Q: What is the target, and where does the binder sit?

A: It is a putative pre-16S rRNA nuclease from Lentisphaerota, possibly a single domain. The site spans helices, strands and loops, faced by two helices of a 63-residue minibinder. All structures and binding effects here are computed, not measured.

Q: The target sequence is: MRILGIDYGTVRTGVAMSDPLGMLAHPLEAIKISYMKDLIDAIAALSMKNGVEKIIIGLPKHMNGDESDSSKKVRELASELEKKLNIPILLYDERLTTSAAEKLLIETDMSRKKRKEKIDSLAASIILQGYLDSMPITGVE

The starting binder, our first parent sequence, is: QSIEEMIREAAEVAYEESQEFFEFFEDIEEEGDDEELMLALSIFYSTFRRYFSRFFRALRRRQ

Modelled complex:
Amino acid sequence: MRILGIDYGTVRTGVAMSDPLGMLAHPLEAIKISYMKDLIDAIAALSMKNGVEKIIIGLPKHMNGDESDSSKKVRELASELEKKLNIPILLYDERLTTSAAEKLLIETDMSRKKRKEKIDSLAASIILQGYLDSMPITGVE
Amino acid sequence: QSIEEMIREAAEVAYEESQEFFEFFEDIEEEGDDEELMLALSIFYSTFRRYFSRFFRALRRRQ
């Protein structure tokens, strides 16, 4: 099962892809699109090109679990992608990613501009791998 | 599925995904800096270490 991971951003969206068996995630080039409809079209096109069967989108929440403006945008993105692709779109609570993964992203002393571009897809890869790690290993478990 | 087949499949997945990471590293070397490369290497290591740990753990349960 090929699975796509998404780390939504208002200027750039990070993208990650799994192997065909859904075991390991790797980062892809981020999508530099701010307009929601164009972003939906780009993700849909990427998904169809690669035979994606499921999309995992990171869901940012406040620490107390309340919805944020970003989480509202993520929910809109998920709803429109589901309509367009007719595949499962799962929202993954970003608070479930390990503190170690978040710490790695924060502790790198990258330039703000370059960090944003490269970090988005590395973050998407961490989110997707967090989801994959929660699943049984295919053929073993 | 035999243990041999499971090991072969795990190795194939790891090899193919390492090539995808390798392509990403090449992009960083051309356009990024050493900090971005080290971050990407750290994510690569963490991802594969966790995968192999889970795989070996699952194999031990089958014994």

Binder Leu39, in helix 2, rests against target Leu104, Thr108, Ile119 and Leu122. Does L39H bind better or worse?

A: Far worse; predicted binding drops sharply, with no reliable placement on the target. Polar histidine probably suits this largely hydrophobic patch poorly.

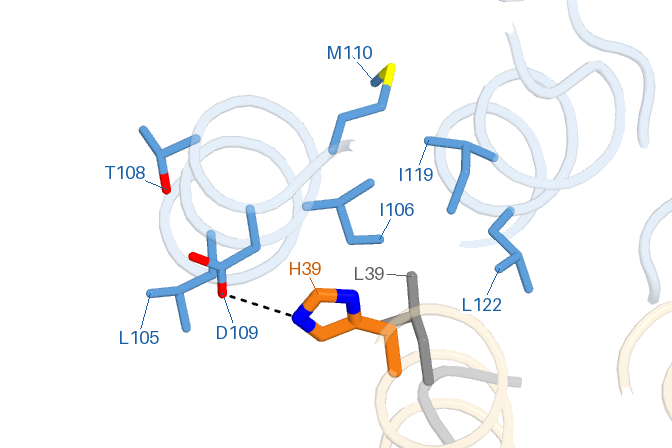
L39H near target Leu105, Ile119 and Leu122, with the old side chain gray, the new one orange and target residues blue. The close-ups each come from a single predicted structure, whose polar contacts are dashed; the description keeps to bonds found in a majority of the models.

Q: Binder Met6, in helix 1, touches target Val140. Does M6I make the binder less effective?

A: No, about equally effective in the prediction. Isoleucine also reaches Val140, suggesting another nonpolar side chain can serve. The parent sequence keeps methionine.

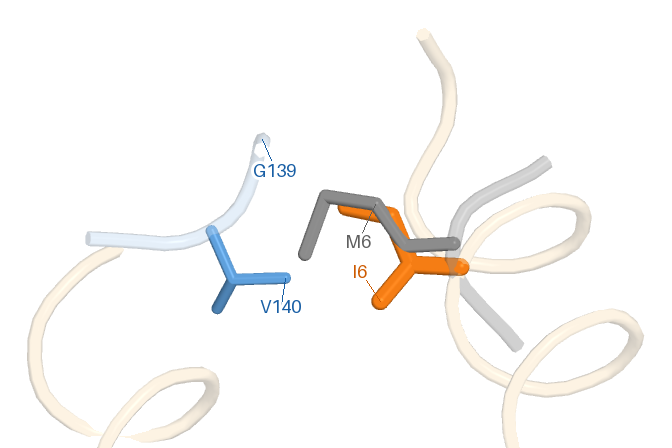
M6I beside target Gly139 and Val140.

Q: Binder Phe21, in helix 1, lies against target His26 and Pro27. Does F21K make a better or a worse binder?

A: A much worse one, as modelled. No convincing complex emerges, probably because a flexible, charged lysine cannot replace the ring's flat packing surface.

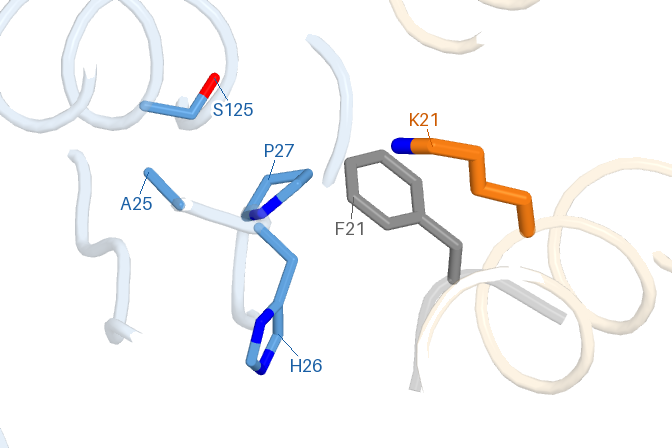
F21K beside target Ala25, His26 and Pro27.

Q: What happens if we replace that ring through F21S and add A40T, where the binder's helix 2 grazes target Leu122?

A: Predicted binding gets much weaker, and the placement becomes uncertain. Losing the ring is a plausible cause, though threonine might also crowd the interface.

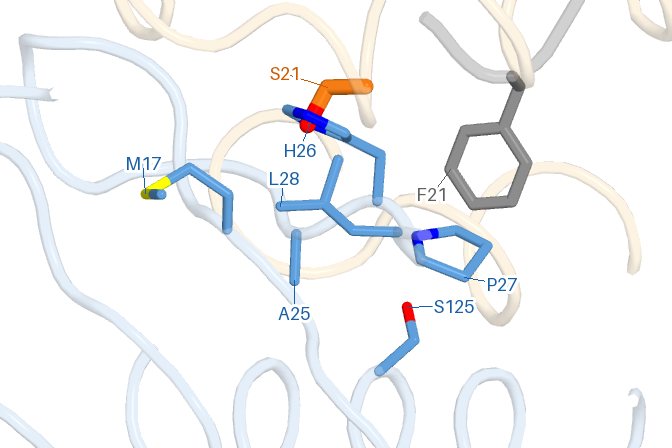
F21S overlaid on the parent complex, near target His26 and Pro27.

Q: Binder Phe55, in helix 2, contacts target Ile137 and Val140. Any benefit from F55Y?

A: None; it is a large predicted liability, leaving no dependable binding arrangement. The added hydroxyl may be poorly accommodated among these nonpolar side chains.

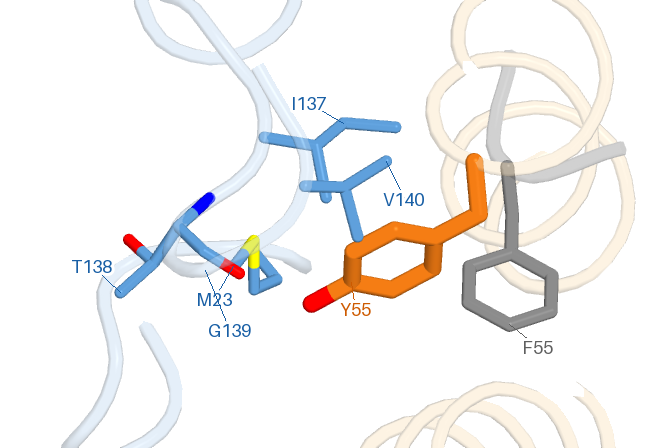
F55Y overlaid on the parent complex, near target Ile137 and Val140.

Q: Does F55R, replacing the same ring, bind better or worse than the parent sequence?

A: Worse; predicted binding drops, again without a clear placement. Both changes suggest this patch prefers a nonpolar partner, though the contacts don't explain why tyrosine costs more.

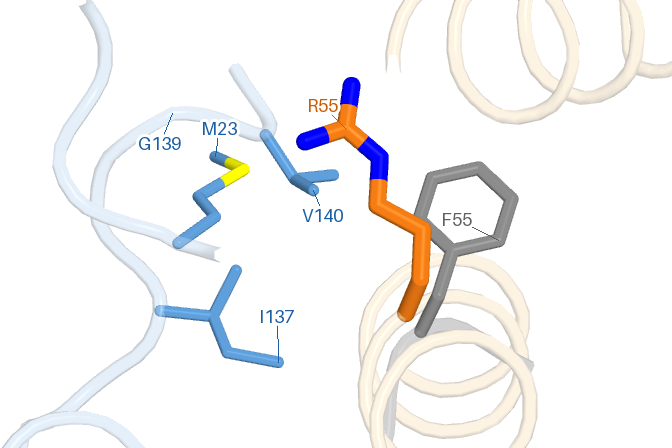
F55R near target Met23, Ile137 and Val140.

Q: Binder Ala58, late in helix 2, sits against target Val140 and Glu141. Does A58L make the binder less effective?

A: Yes, less effective by prediction. The bound geometry is uncertain, but leucine may be too bulky for the space.

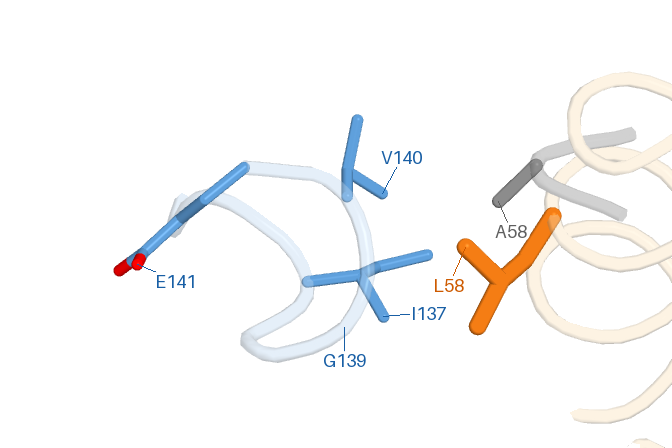
A58L beside target Val140 and Glu141.

Q: Binder Glu17, in helix 1, touches target Leu24 and hydrogen-bonds to His26 and the Asp19 backbone, despite Asp19's like charge. Is E17D a better or a worse binder?

A: A far worse one in the prediction, with no trustworthy placement. Aspartate keeps the charge but is one carbon shorter, so it probably cannot reach those hydrogen-bond partners.

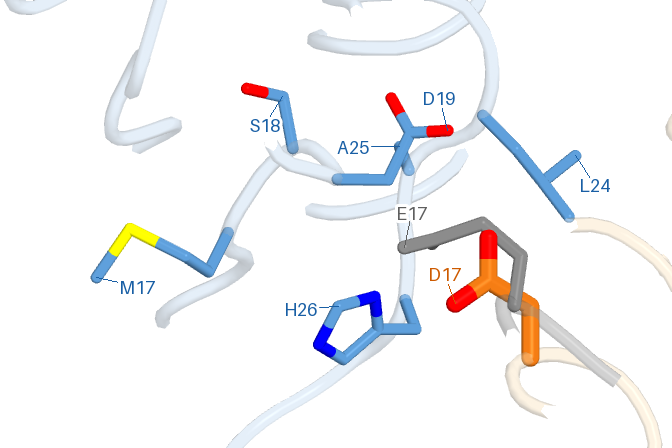
E17D near target Asp19, Leu24 and His26.

Q: In helix 1, binder Met6 meets target Val140, and binder Ile28 meets target Lys118. What happens with M6V plus I28H?

A: Modelled binding gets much weaker, and no well-defined complex results. The tolerance of M6I casts some suspicion on histidine, but valine is smaller than isoleucine, and neither change is isolated.

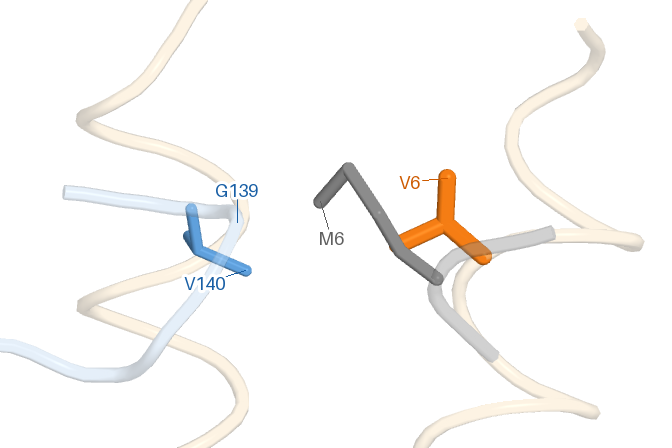
M6V overlaid on the parent complex, near target Gly139 and Val140.

Q: Binder Arg50 and Arg54, in helix 2, form salt bridges with target Asp133. Arg54 also hydrogen-bonds to the target backbone at Leu132, Asp133 and Met135. Any benefit from R50I with R54K?

A: None; the pair is a severe predicted liability, with the placement unresolved. Isoleucine cannot form a salt bridge, and lysine probably cannot reproduce arginine's spread of hydrogen bonds. Either could contribute.

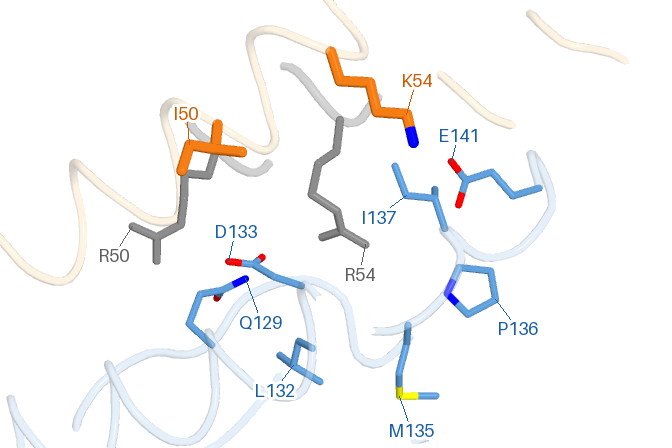
R50I and R54K overlaid on the parent complex, near target Leu132, Asp133 and Met135.

Q: Back to binder Phe21, against target His26 and Pro27. Does F21W bind better or worse?

A: Far better; predicted binding improves greatly. Tryptophan keeps both contacts, reaches target Leu122 and hydrogen-bonds to the Ala25 backbone. Its larger ring and its NH donor, which phenylalanine lacks, probably explain the gain. This becomes the parent sequence.

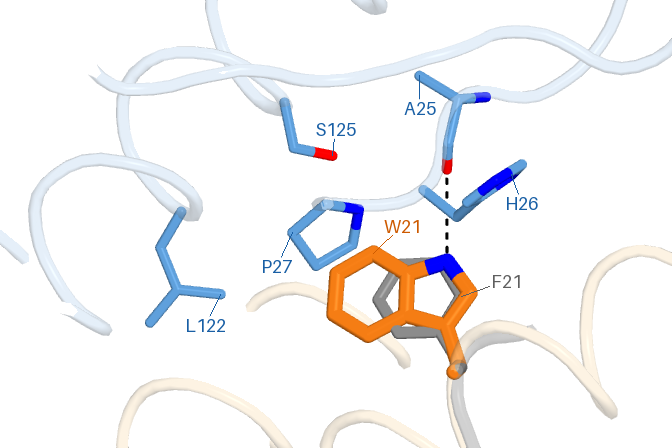
F21W among target Ala25, His26, Pro27 and Leu122.

Q: The next step changes that tryptophan and binder Ile28, still against target Lys118. Do W21Y and I28E make the binder less effective?

A: Yes, much less effective as computed, with no credible placement. Tyrosine may miss the backbone hydrogen bond, and glutamate may sacrifice nonpolar packing along the lysine. Their effects cannot be separated, and both are dropped.

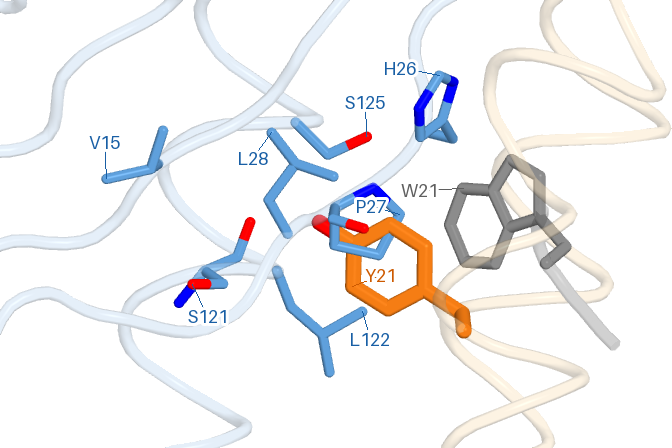
W21Y overlaid on the parent complex, near target His26, Pro27 and Leu122.

Q: Binder Ile43, in helix 2, touches target Leu122 and Ile126. Does I43Y make a better or a worse binder?

A: Neither; predicted binding stays comparable. Tyrosine keeps both contacts and adds target Leu104, but binder Phe24 and Ala40 lose touch with Leu122, perhaps cancelling any gain. Ile43 stays.

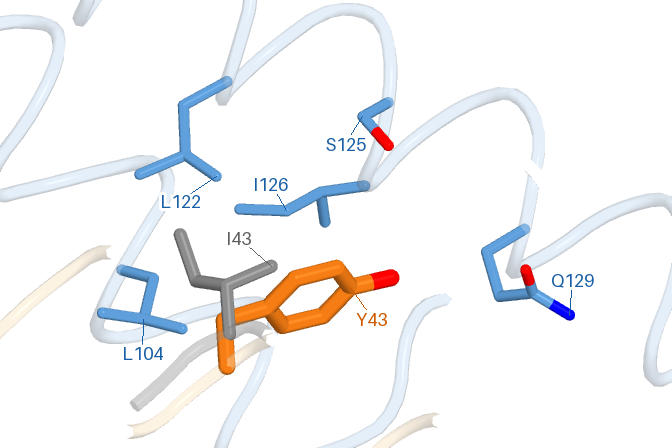
I43Y near target Leu104, Leu122 and Ile126.

Q: Binder Glu9, in helix 1, touches target Leu21. Binder Glu36, in helix 2, touches target Lys116, Lys118 and Ile119. What happens with E9K plus E36V?

A: Predicted binding improves. Lys9 still meets Leu21, Val36 keeps only Ile119, and binder Glu31 gains a salt bridge with target Lys118. Valine may suit its nonpolar neighbor, or reducing the binder's negative charge may help. Neither change earns credit alone, and both join the parent sequence.

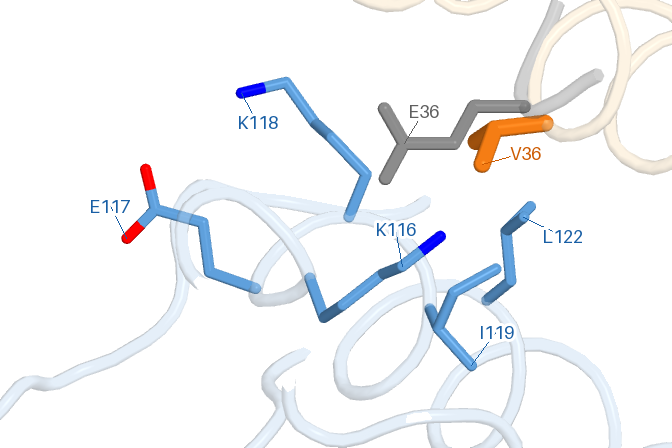
E36V near target Lys116, Lys118 and Ile119.

Q: Binder Tyr51, in helix 2, lies against target Met23 and Leu24. Any benefit from Y51F?

A: Yes, a predicted benefit. Phenylalanine holds both contacts and adds target Ile137, while binder Arg62 gains a hydrogen bond to the target's Val140 backbone. Removing the hydroxyl probably suits this hydrophobic patch. The change is carried forward.

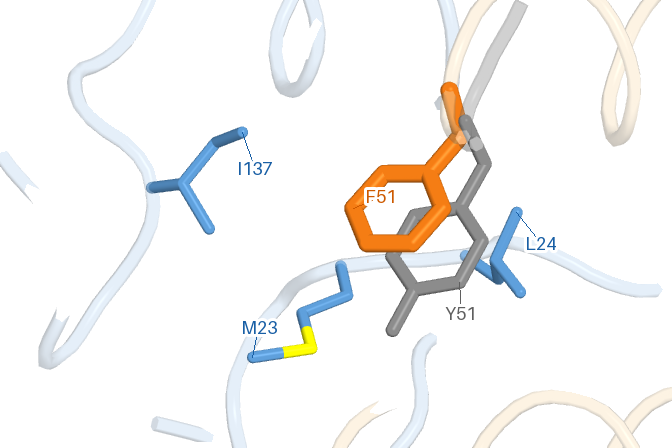
Y51F among target Met23, Leu24 and Ile137.

Q: Binder Arg50 now has a hydrogen bond to target Thr98 and a salt bridge with Glu102. Does R50Y bind better or worse?

A: Neither; the prediction is about the same. Tyrosine gives up those bonds and leans on target Asp133, so they appear dispensable. That hints that R54K mattered in the earlier pair, without proving it. The parent sequence keeps Arg50.

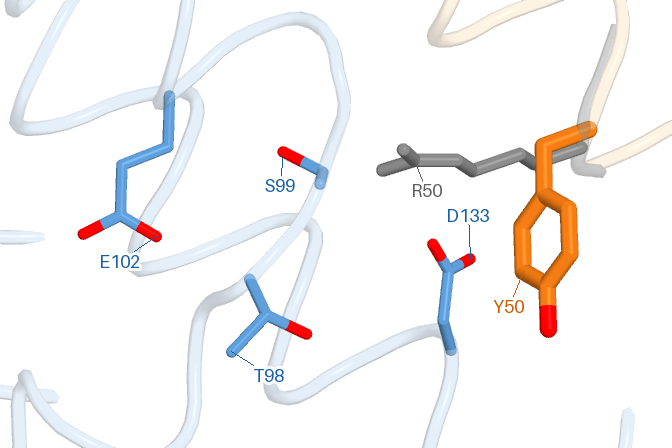
R50Y near target Thr98, Glu102 and Asp133.

Q: Binder Phe51 contacts target Met23, Leu24 and Ile137. Does F51D make the binder less effective?

A: Yes, far less effective as modelled. Aspartate still touches Met23 and Leu24 but loses Ile137, and placing a charge among hydrophobic residues is probably costly. Phe51 stays.

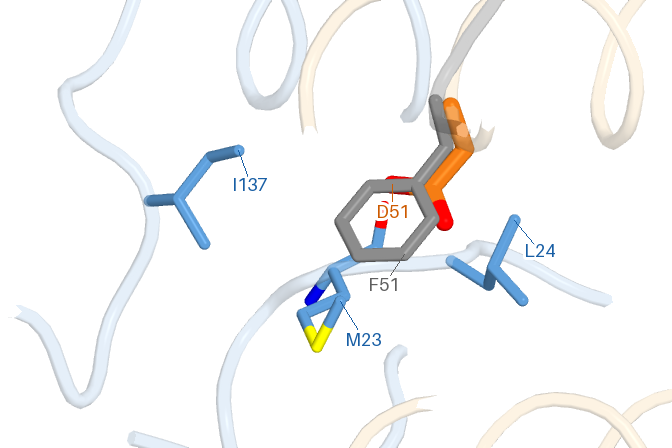
F51D among target Met23, Leu24 and Ile137.

Q: Binder Glu20, in helix 1, rests against target His26. Does E20P make a better or a worse binder?

A: Neither; computed binding stays comparable, and proline still touches His26. Proline usually strains a helix, and the contacts don't explain its tolerance here. It is not kept.

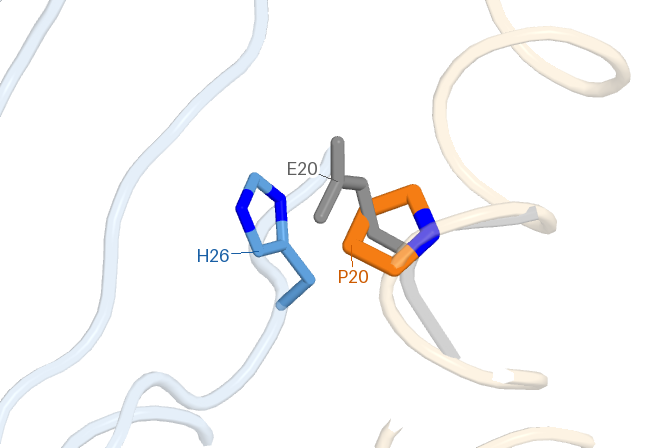
E20P beside target His26.

Q: What happens if E20Q replaces that same glutamate?

A: Very little; predicted binding is roughly unchanged. Glutamine also touches target His26, suggesting this contact needs no negative charge. Glu20 stays.

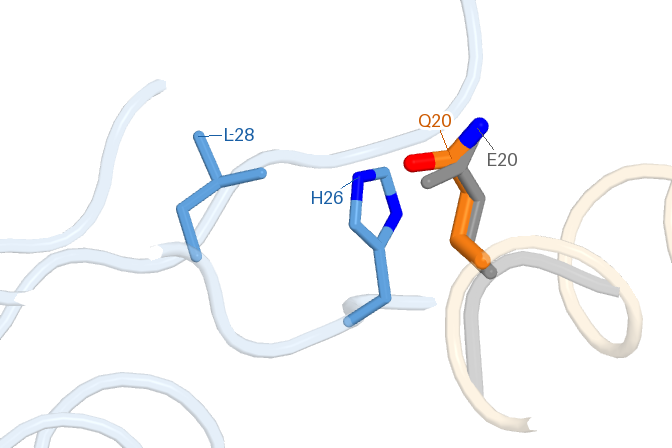
E20Q near target His26 and Leu28.

Q: Which design comes out best overall?

A: The one carrying E9K, F21W, E36V and Y51F. It is predicted to bind far better than the start, with a confidently modelled interface. Its sequence is: QSIEEMIRKAAEVAYEESQEWFEFFEDIEEEGDDEVLMLALSIFYSTFRRFFSRFFRALRRRQ

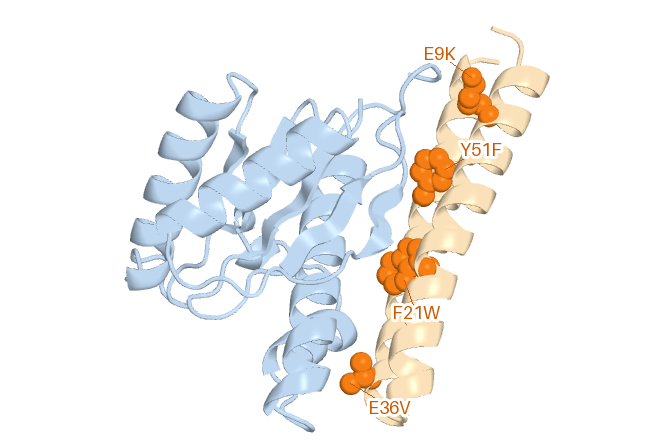
The whole final complex, with the target pale blue, the binder pale orange and side chains that differ from the start as orange spheres.

Q: So what does this target want from a binder?

A: In helix 1, the predictions favor tryptophan at binder position 21, packing on target His26, Pro27 and Leu122 while bonding to the Ala25 backbone. They also favor glutamate at 17, long enough to reach target His26 and the Asp19 backbone.

In helix 2, they favor phenylalanines at 51 and 55 against the target's Met23, Leu24, Ile137 and Val140, with nonpolar leucine at 39 and small alanine at 58. Support for binder Ile28, Arg54, and Lys9 with Val36 comes only from paired changes. Binder positions 6, 20, 43 and 50 tolerate the single changes tried.

The predictions argue against hydroxyls or charges at 51 and 55, histidine at 39, losing the ring at 21, shortening 17 and adding bulk at 58.